# Substitutions in a minibinder against TheveDRAFT_0412

The target was the UPF0102 protein TheveDRAFT_0412 from Thermanaerovibrio.

Target sequence: MAGSGSSRGAMGERMGAEYLSQMGWRVLERNVRYPFGEIDIVAQDGSELVFVEVRLRRSNPFQEAADTVGPRKIRRLEMAARAFAESRGFRGSYRIDLLAIDEGPSGFRFELYRDITGG

Starting minibinder sequence: MIKELIRRVIEILRELQRLHRSDEDLRGEIIRNYREAIRLIREARRIEPDNEFLEIVEMHLPWLLKKVENGEIEPEMVGDLRFLILVLEEDFLN

Backbone model:
Amino acid sequence: MAGSGSSRGAMGERMGAEYLSQMGWRVLERNVRYPFGEIDIVAQDGSELVFVEVRLRRSNPFQEAADTVGPRKIRRLEMAARAFAESRGFRGSYRIDLLAIDEGPSGFRFELYRDITGG
Amino acid sequence: MIKELIRRVIEILRELQRLHRSDEDLRGEIIRNYREAIRLIREARRIEPDNEFLEIVEMHLPWLLKKVENGEIEPEMVGDLRFLILVLEEDFLN
């Protein structure tokens, strides 16, 4: 699995794709890159297109609440999602989700935050 | 002044959509149009250097041109051009 040059980024994307597939989502594409932004996973949850940002991190409750995803990253995700939808002629509804993967002593915990753009 | 530049870029992007859809071998004309659009966007960026949307367009257009120069022309590029047109219209003309 070729990544962006970070082994944790590539691992997170692989783990994320597996998790979403096990939830019954259809993973369509991974690692979609534009010069201004990138999308980790493009998937379908039923008839809805979902763009997923994956964050693999060490479990730390004191940092997690303050350091999730900033406004600039959300904006870049929104623009990349729009570009993808337009380039593929998609006209249906879509959303952007965050999949947090927390690495702890006994393994990994997955938490999906739906619709992080407020839409 | 900047609105006039943006209108001209949008005209070129719409022409590029037409050229991309044509069955004719128009690669040279396509390249010239991408280069002119890039030149105009760079001029617009000199007027508004902190405009995030102009930055996005100026990053995207050379990437598309590179694909054309490499013979990597894909149907999705018409949609990429539509995305750029919409961004420019929303930020500058509407």

Every structure and binding outcome here came from a computed prediction, not a measurement.

## W63L

Predicted binding under W63L was severely impaired. In binder helix 3, W63 had rested against target Y34 and P35, but the leucine mutant could not be placed reliably on the target. The broad indole ring probably covered this patch in a way the smaller leucine could not. W63 stayed.

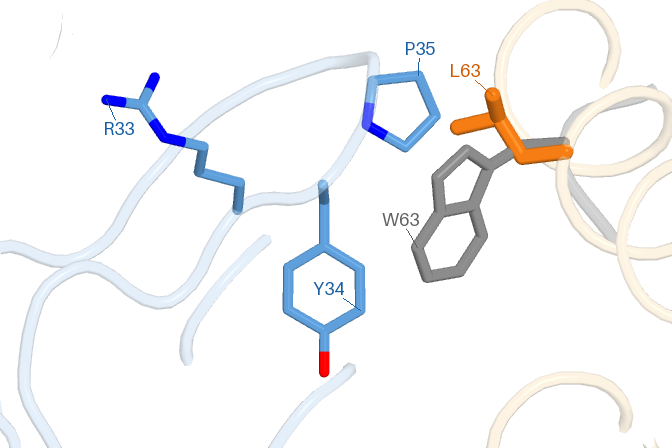
W63L overlaid on the earlier pose near target R33, Y34 and P35, with the old side chain gray, the new one orange and target residues blue. Throughout, dashed lines are the polar contacts of just the one model drawn; the description keeps to bonds found in a majority of the models.

## L86S

After L86S, the binder was predicted to bind tighter. L86, in helix 4, had only grazed target R82 and E86, whereas serine formed a hydrogen bond with that arginine. Target R82 also switched its salt bridge from binder E90 to D91. A small hydroxyl group plausibly suited these charged surroundings better than a hydrocarbon. This mutant became the parent sequence.

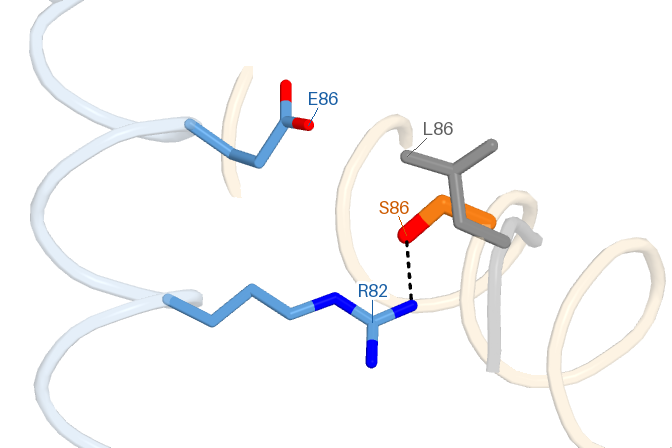
L86S beside target R82 and E86.

## P62I

The P62I variant was predicted to be a far worse binder than the parent sequence. Neither residue at this helix 3 position made lasting contact with the target. Yet binder W63 lost target Y34 and binder E76 lost target S87, although binder E90 regained its salt bridge. Proline may have shaped the helix so as to position the adjacent tryptophan, and it was retained.

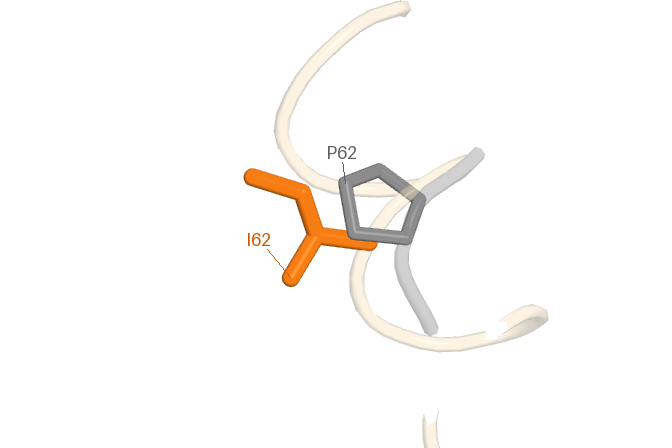
P62I, with no target residue close enough to draw.

## G71E

Computed affinity following G71E turned out essentially unchanged. Neither glycine nor glutamate engaged the target from this binder loop, so the added charge had no evident partner. The parent sequence was kept.

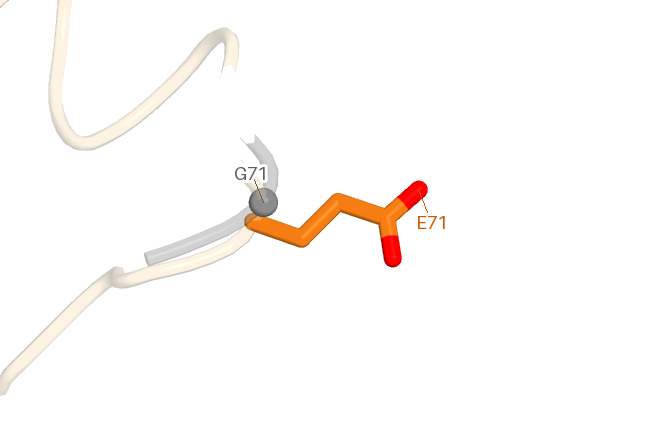
G71E, with no target residue within drawing range.

## E52Q and I56L

The E52Q/I56L variant was expected to lose much of its affinity. In helix 3, E52 had formed salt bridges with target R75 and R76, while neutral glutamine only brushed R75. L56 kept isoleucine's contacts with target F36 and M79, but binder H60 lost target Y34 and binder V87 lost target M79. Either the missing charge or the altered packing could have been responsible. Both substitutions were discarded.

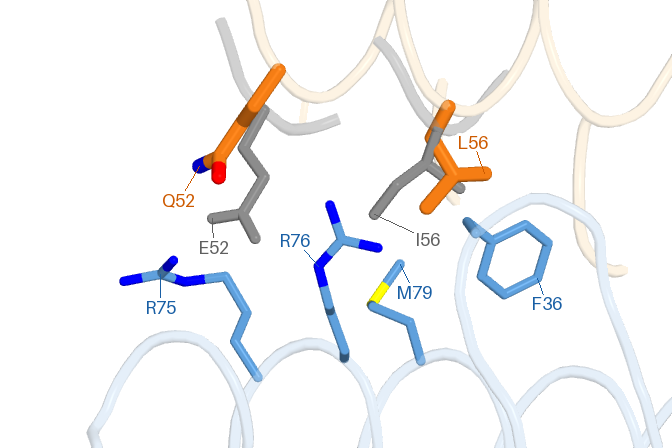
E52Q and I56L near target F36, R75, R76 and M79.

## D80F

Modelled binding under D80F was impaired. Aspartate in helix 4 had scarcely reached target Y34 and S87, whereas phenylalanine lay against both and against A83. Elsewhere, binder H60 moved from target Y34 to P35, binder E55 lost its salt bridge to target R76, and target R82 traded binder D91 for E90. These shifts may have outweighed the ring's added packing. The mutant was not adopted.

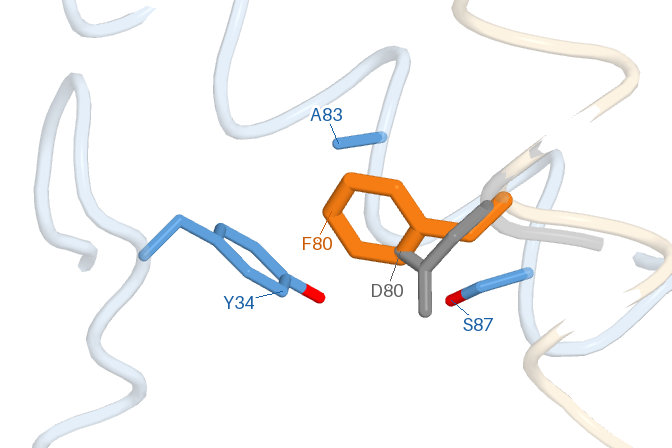
D80F beside target Y34, A83 and S87.

## D91A

After D91A, the binder was expected to bind as before. Alanine removed a salt bridge between helix 4 and target R82, but binder E90 took it over, and binder E55 gained one with target R72. The neighboring acids thus appeared able to cover for each other. The parent sequence stood.

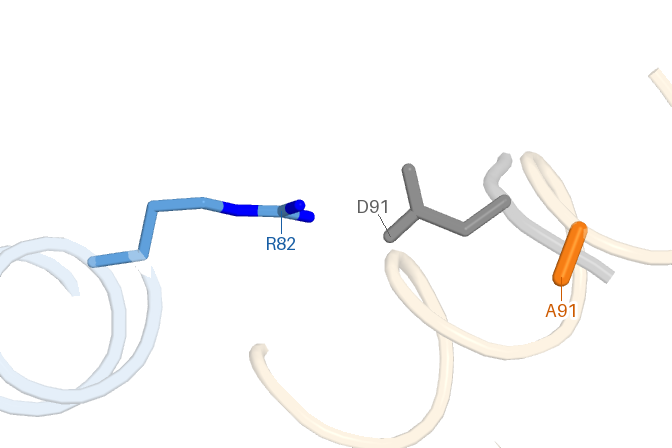
D91A near target R82.

## L64M and D80F

The L64M/D80F variant was a better binder than the parent sequence in the prediction. F80 leaned on target Y34 and S87, this time with no contacts lost elsewhere. Position 64, in helix 3, did not engage the target as either leucine or methionine.

Since D80F alone had been harmful on the same parent sequence, L64M made the difference, perhaps by adjusting the binder's internal packing to accommodate the ring. Whether it would have helped alone was untested. Both substitutions were carried forward.

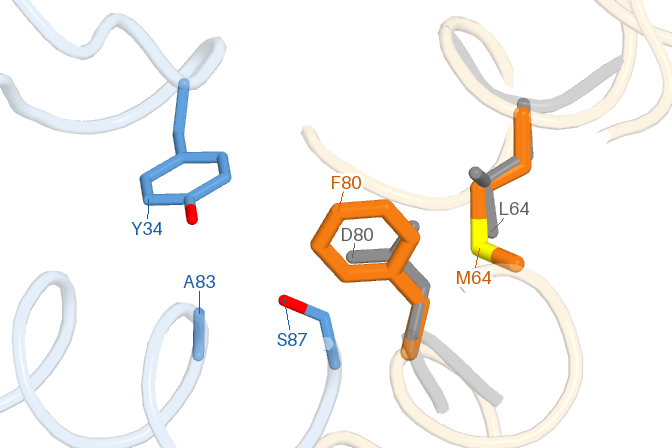
D80F and L64M, with target Y34, A83 and S87.

## N70D

Predicted affinity following N70D was about the same. This helix 3 position lay outside the interface whether it carried an amide or an acid. The substitution was not kept.

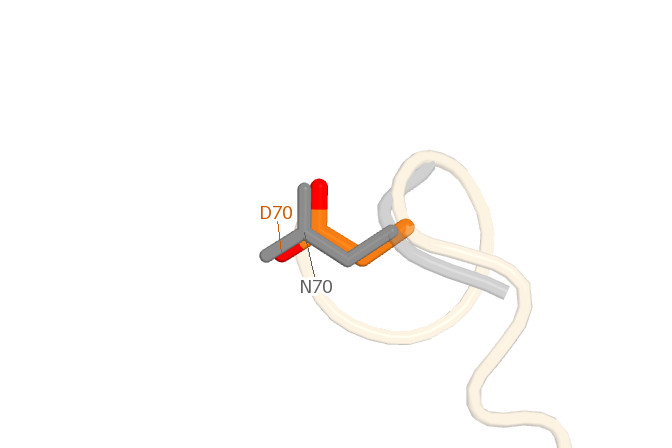
N70D, with no target residue near enough to show.

## E52Q and F80I

The E52Q/F80I variant was predicted to lose affinity sharply. Q52 offered target R75 a hydrogen bond in place of a salt bridge and packing, while I80 only skimmed target Y34 and S87. Binder H60 gained target P35, and E90 replaced D91 opposite target R82. Losing the charge and losing the ring's reach were both plausible causes, but could not be separated. The parent sequence was retained.

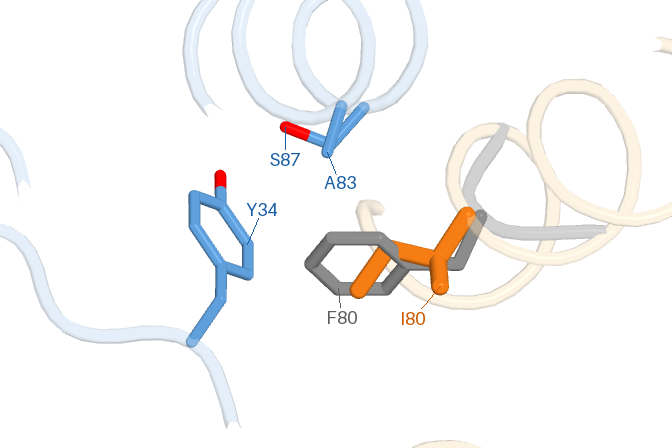
F80I beside target Y34, A83 and S87.

## E52Y and G79Y

Computed binding under E52Y and G79Y was greatly impaired, and no dependable bound arrangement emerged. E52Y removed the acid paired with target R75. G79Y put a large ring in helix 4 where glycine had just touched target E86 and S87, possibly crowding them. Neither substitution could be singled out, and both were dropped.

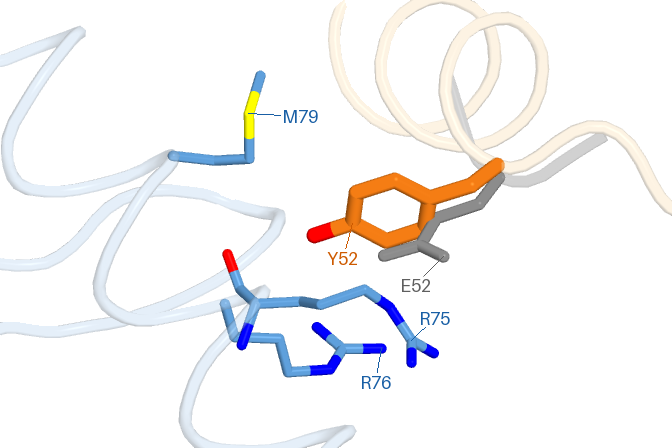
E52Y near target R75, R76 and M79.

## E76Y and E90K

After E76Y and E90K, both in helix 4, the binder was predicted to bind more loosely. Y76 still met target S87 but lacked glutamate's salt bridge to target R88. K90 lost a faint contact with target R82, whose positive charge may have disfavored a lysine. Binder H60 gained target P35, but packing disappeared between binder E52 and target R75, and between binder F83 and target F36. The pair was rejected, with individual effects unresolved.

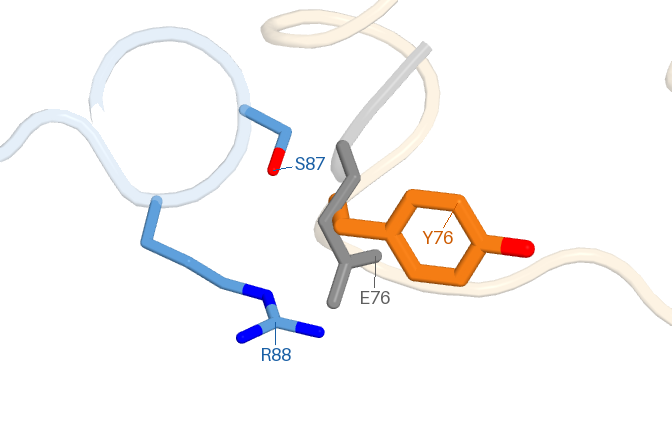
E76Y beside target S87 and R88.

## K3E and H60L

The K3E/H60L variant was modelled as a better binder than the parent sequence. In helix 3, H60 had contacted target Y34 and F36, while L60 settled against P35 and F36. Nonpolar leucine plausibly suited these hydrophobic rings better than polar histidine. Position 3, in helix 1, stayed off the interface, although its charge reversal could have contributed indirectly. Both substitutions entered the parent sequence.

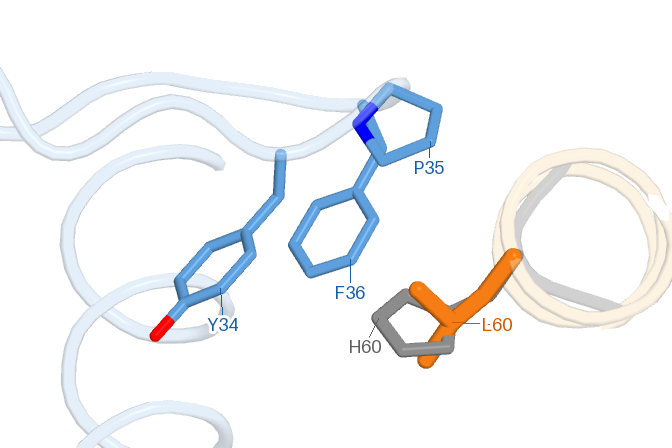
H60L beside target Y34, P35 and F36.

## M59L and E69G

Expected affinity following M59L and E69G turned out unchanged. Leucine reproduced methionine's contacts with target P35 and F36, suggesting that either hydrophobic side chain could serve. Position 69, farther along helix 3, made no lasting target contact before or after. Neither substitution was carried forward.

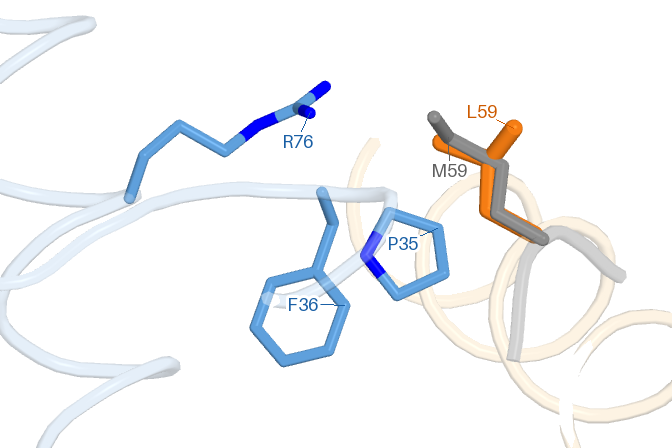
M59L near target P35, F36 and R76.

## I31E and N70D

The I31E/N70D variant was predicted to keep the affinity of the parent sequence. Both positions, in helices 2 and 3 respectively, remained clear of the target, so the new acids found no partners there. The pair was set aside.

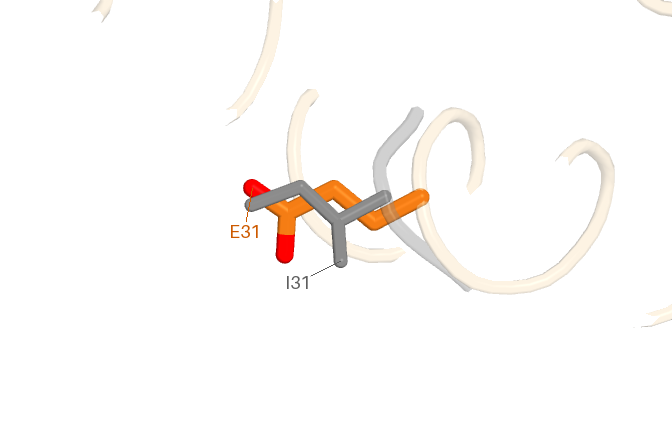
I31E, with no target residue close enough to appear.

## F53K and E69G

Modelled binding under F53K and E69G was preserved. In helix 3, F53 had rested on target M79, which lysine hardly reached, and position 69 remained uninvolved. Binder I56 gained contact with target R76, perhaps compensating, while E90 replaced D91 as the partner of target R82. The ring at 53 seemed dispensable, but the parent sequence stayed.

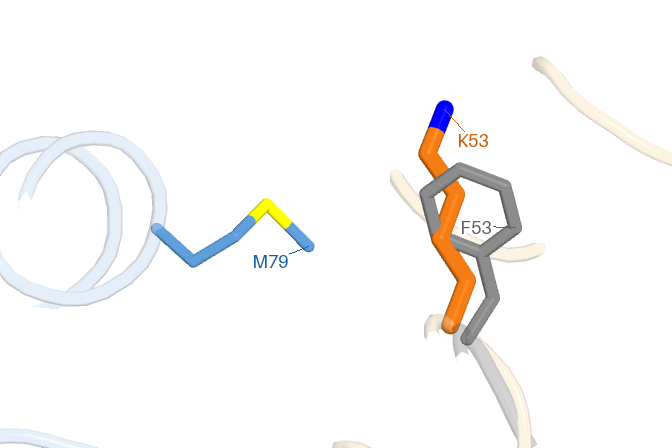
F53K beside target M79.

## D91E and N94Q

After D91E and N94Q, the binder was expected to bind much as before. E91 did not maintain aspartate's salt bridge to target R82, but binder E90 again stepped in. The terminal residue 94 engaged the target in neither form. The substitutions were not adopted.

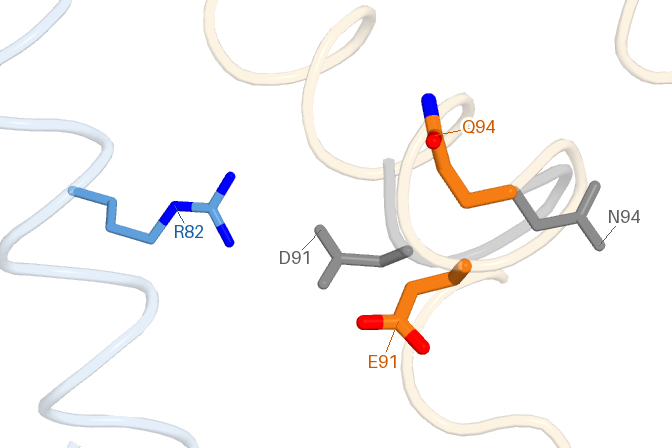
D91E and N94Q, with target R82.

## M59L and E76R

The M59L/E76R variant was computed to be as good a binder as the parent sequence. L59 again covered target P35 and F36. R76 in the binder retained packing against target S87 and R88, but replaced a salt bridge with neighboring positive charges. The contacts did not explain why this was tolerated, though the result suggested that the bridge was not essential. The parent sequence was kept.

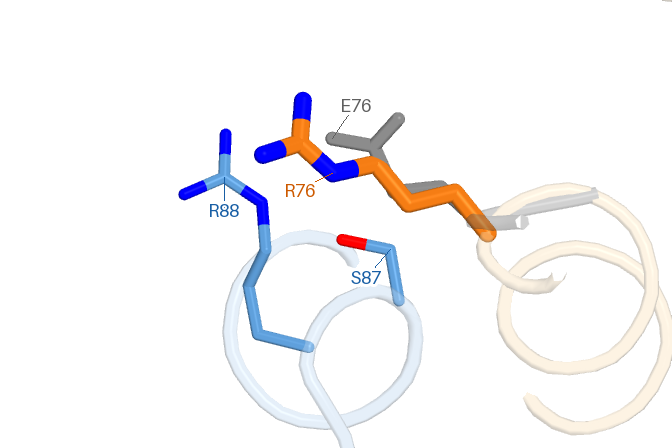
E76R beside target S87 and R88.

## The resulting design

The best design carried K3E, H60L, L64M, D80F and L86S. It was predicted to bind far better than the starting sequence, with a confidently modelled interface.

Final sequence: MIEELIRRVIEILRELQRLHRSDEDLRGEIIRNYREAIRLIREARRIEPDNEFLEIVEMLLPWMLKKVENGEIEPEMVGFLRFLISVLEEDFLN

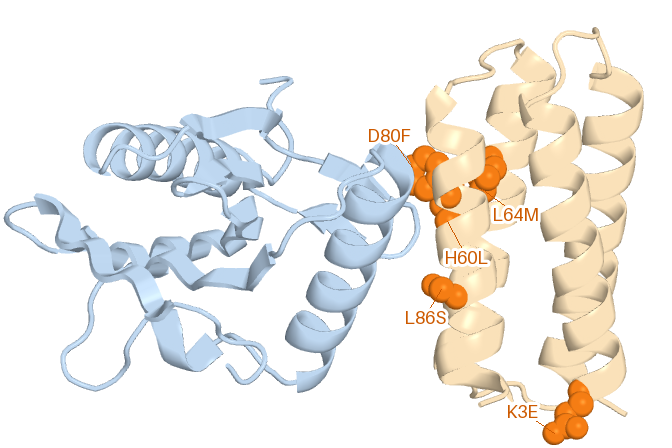
The final complex, with the target pale blue, the binder pale orange and side chains that differ from the start as orange spheres.

## What the predictions favored

The predictions favored hydrophobic coverage of target Y34, P35, F36 and M79 by binder helices 3 and 4. This came chiefly from tryptophan at binder position 63, isoleucine at 56, methionine or leucine at 59, and leucine at 60. Phenylalanine at 80 joined them but helped only alongside M64. Binder F83 spanned target F36, M79, R82, A83 and E86, and binder V87 met target M79, although neither was varied.

Around this patch, the target's arginines were matched by polar groups: serine at binder position 86 and an acid at 90 or 91 for target R82, and glutamate at 52 for target R75 and R76. Every mutant lacking E52 fared far worse, though each carried a second substitution. Binder positions 53 and 76 were more forgiving.

The predictions argued against shrinking binder W63 to leucine or replacing P62 with isoleucine and, less certainly, against removing the charge at 52, a bulky residue at 79 or a lysine at 90.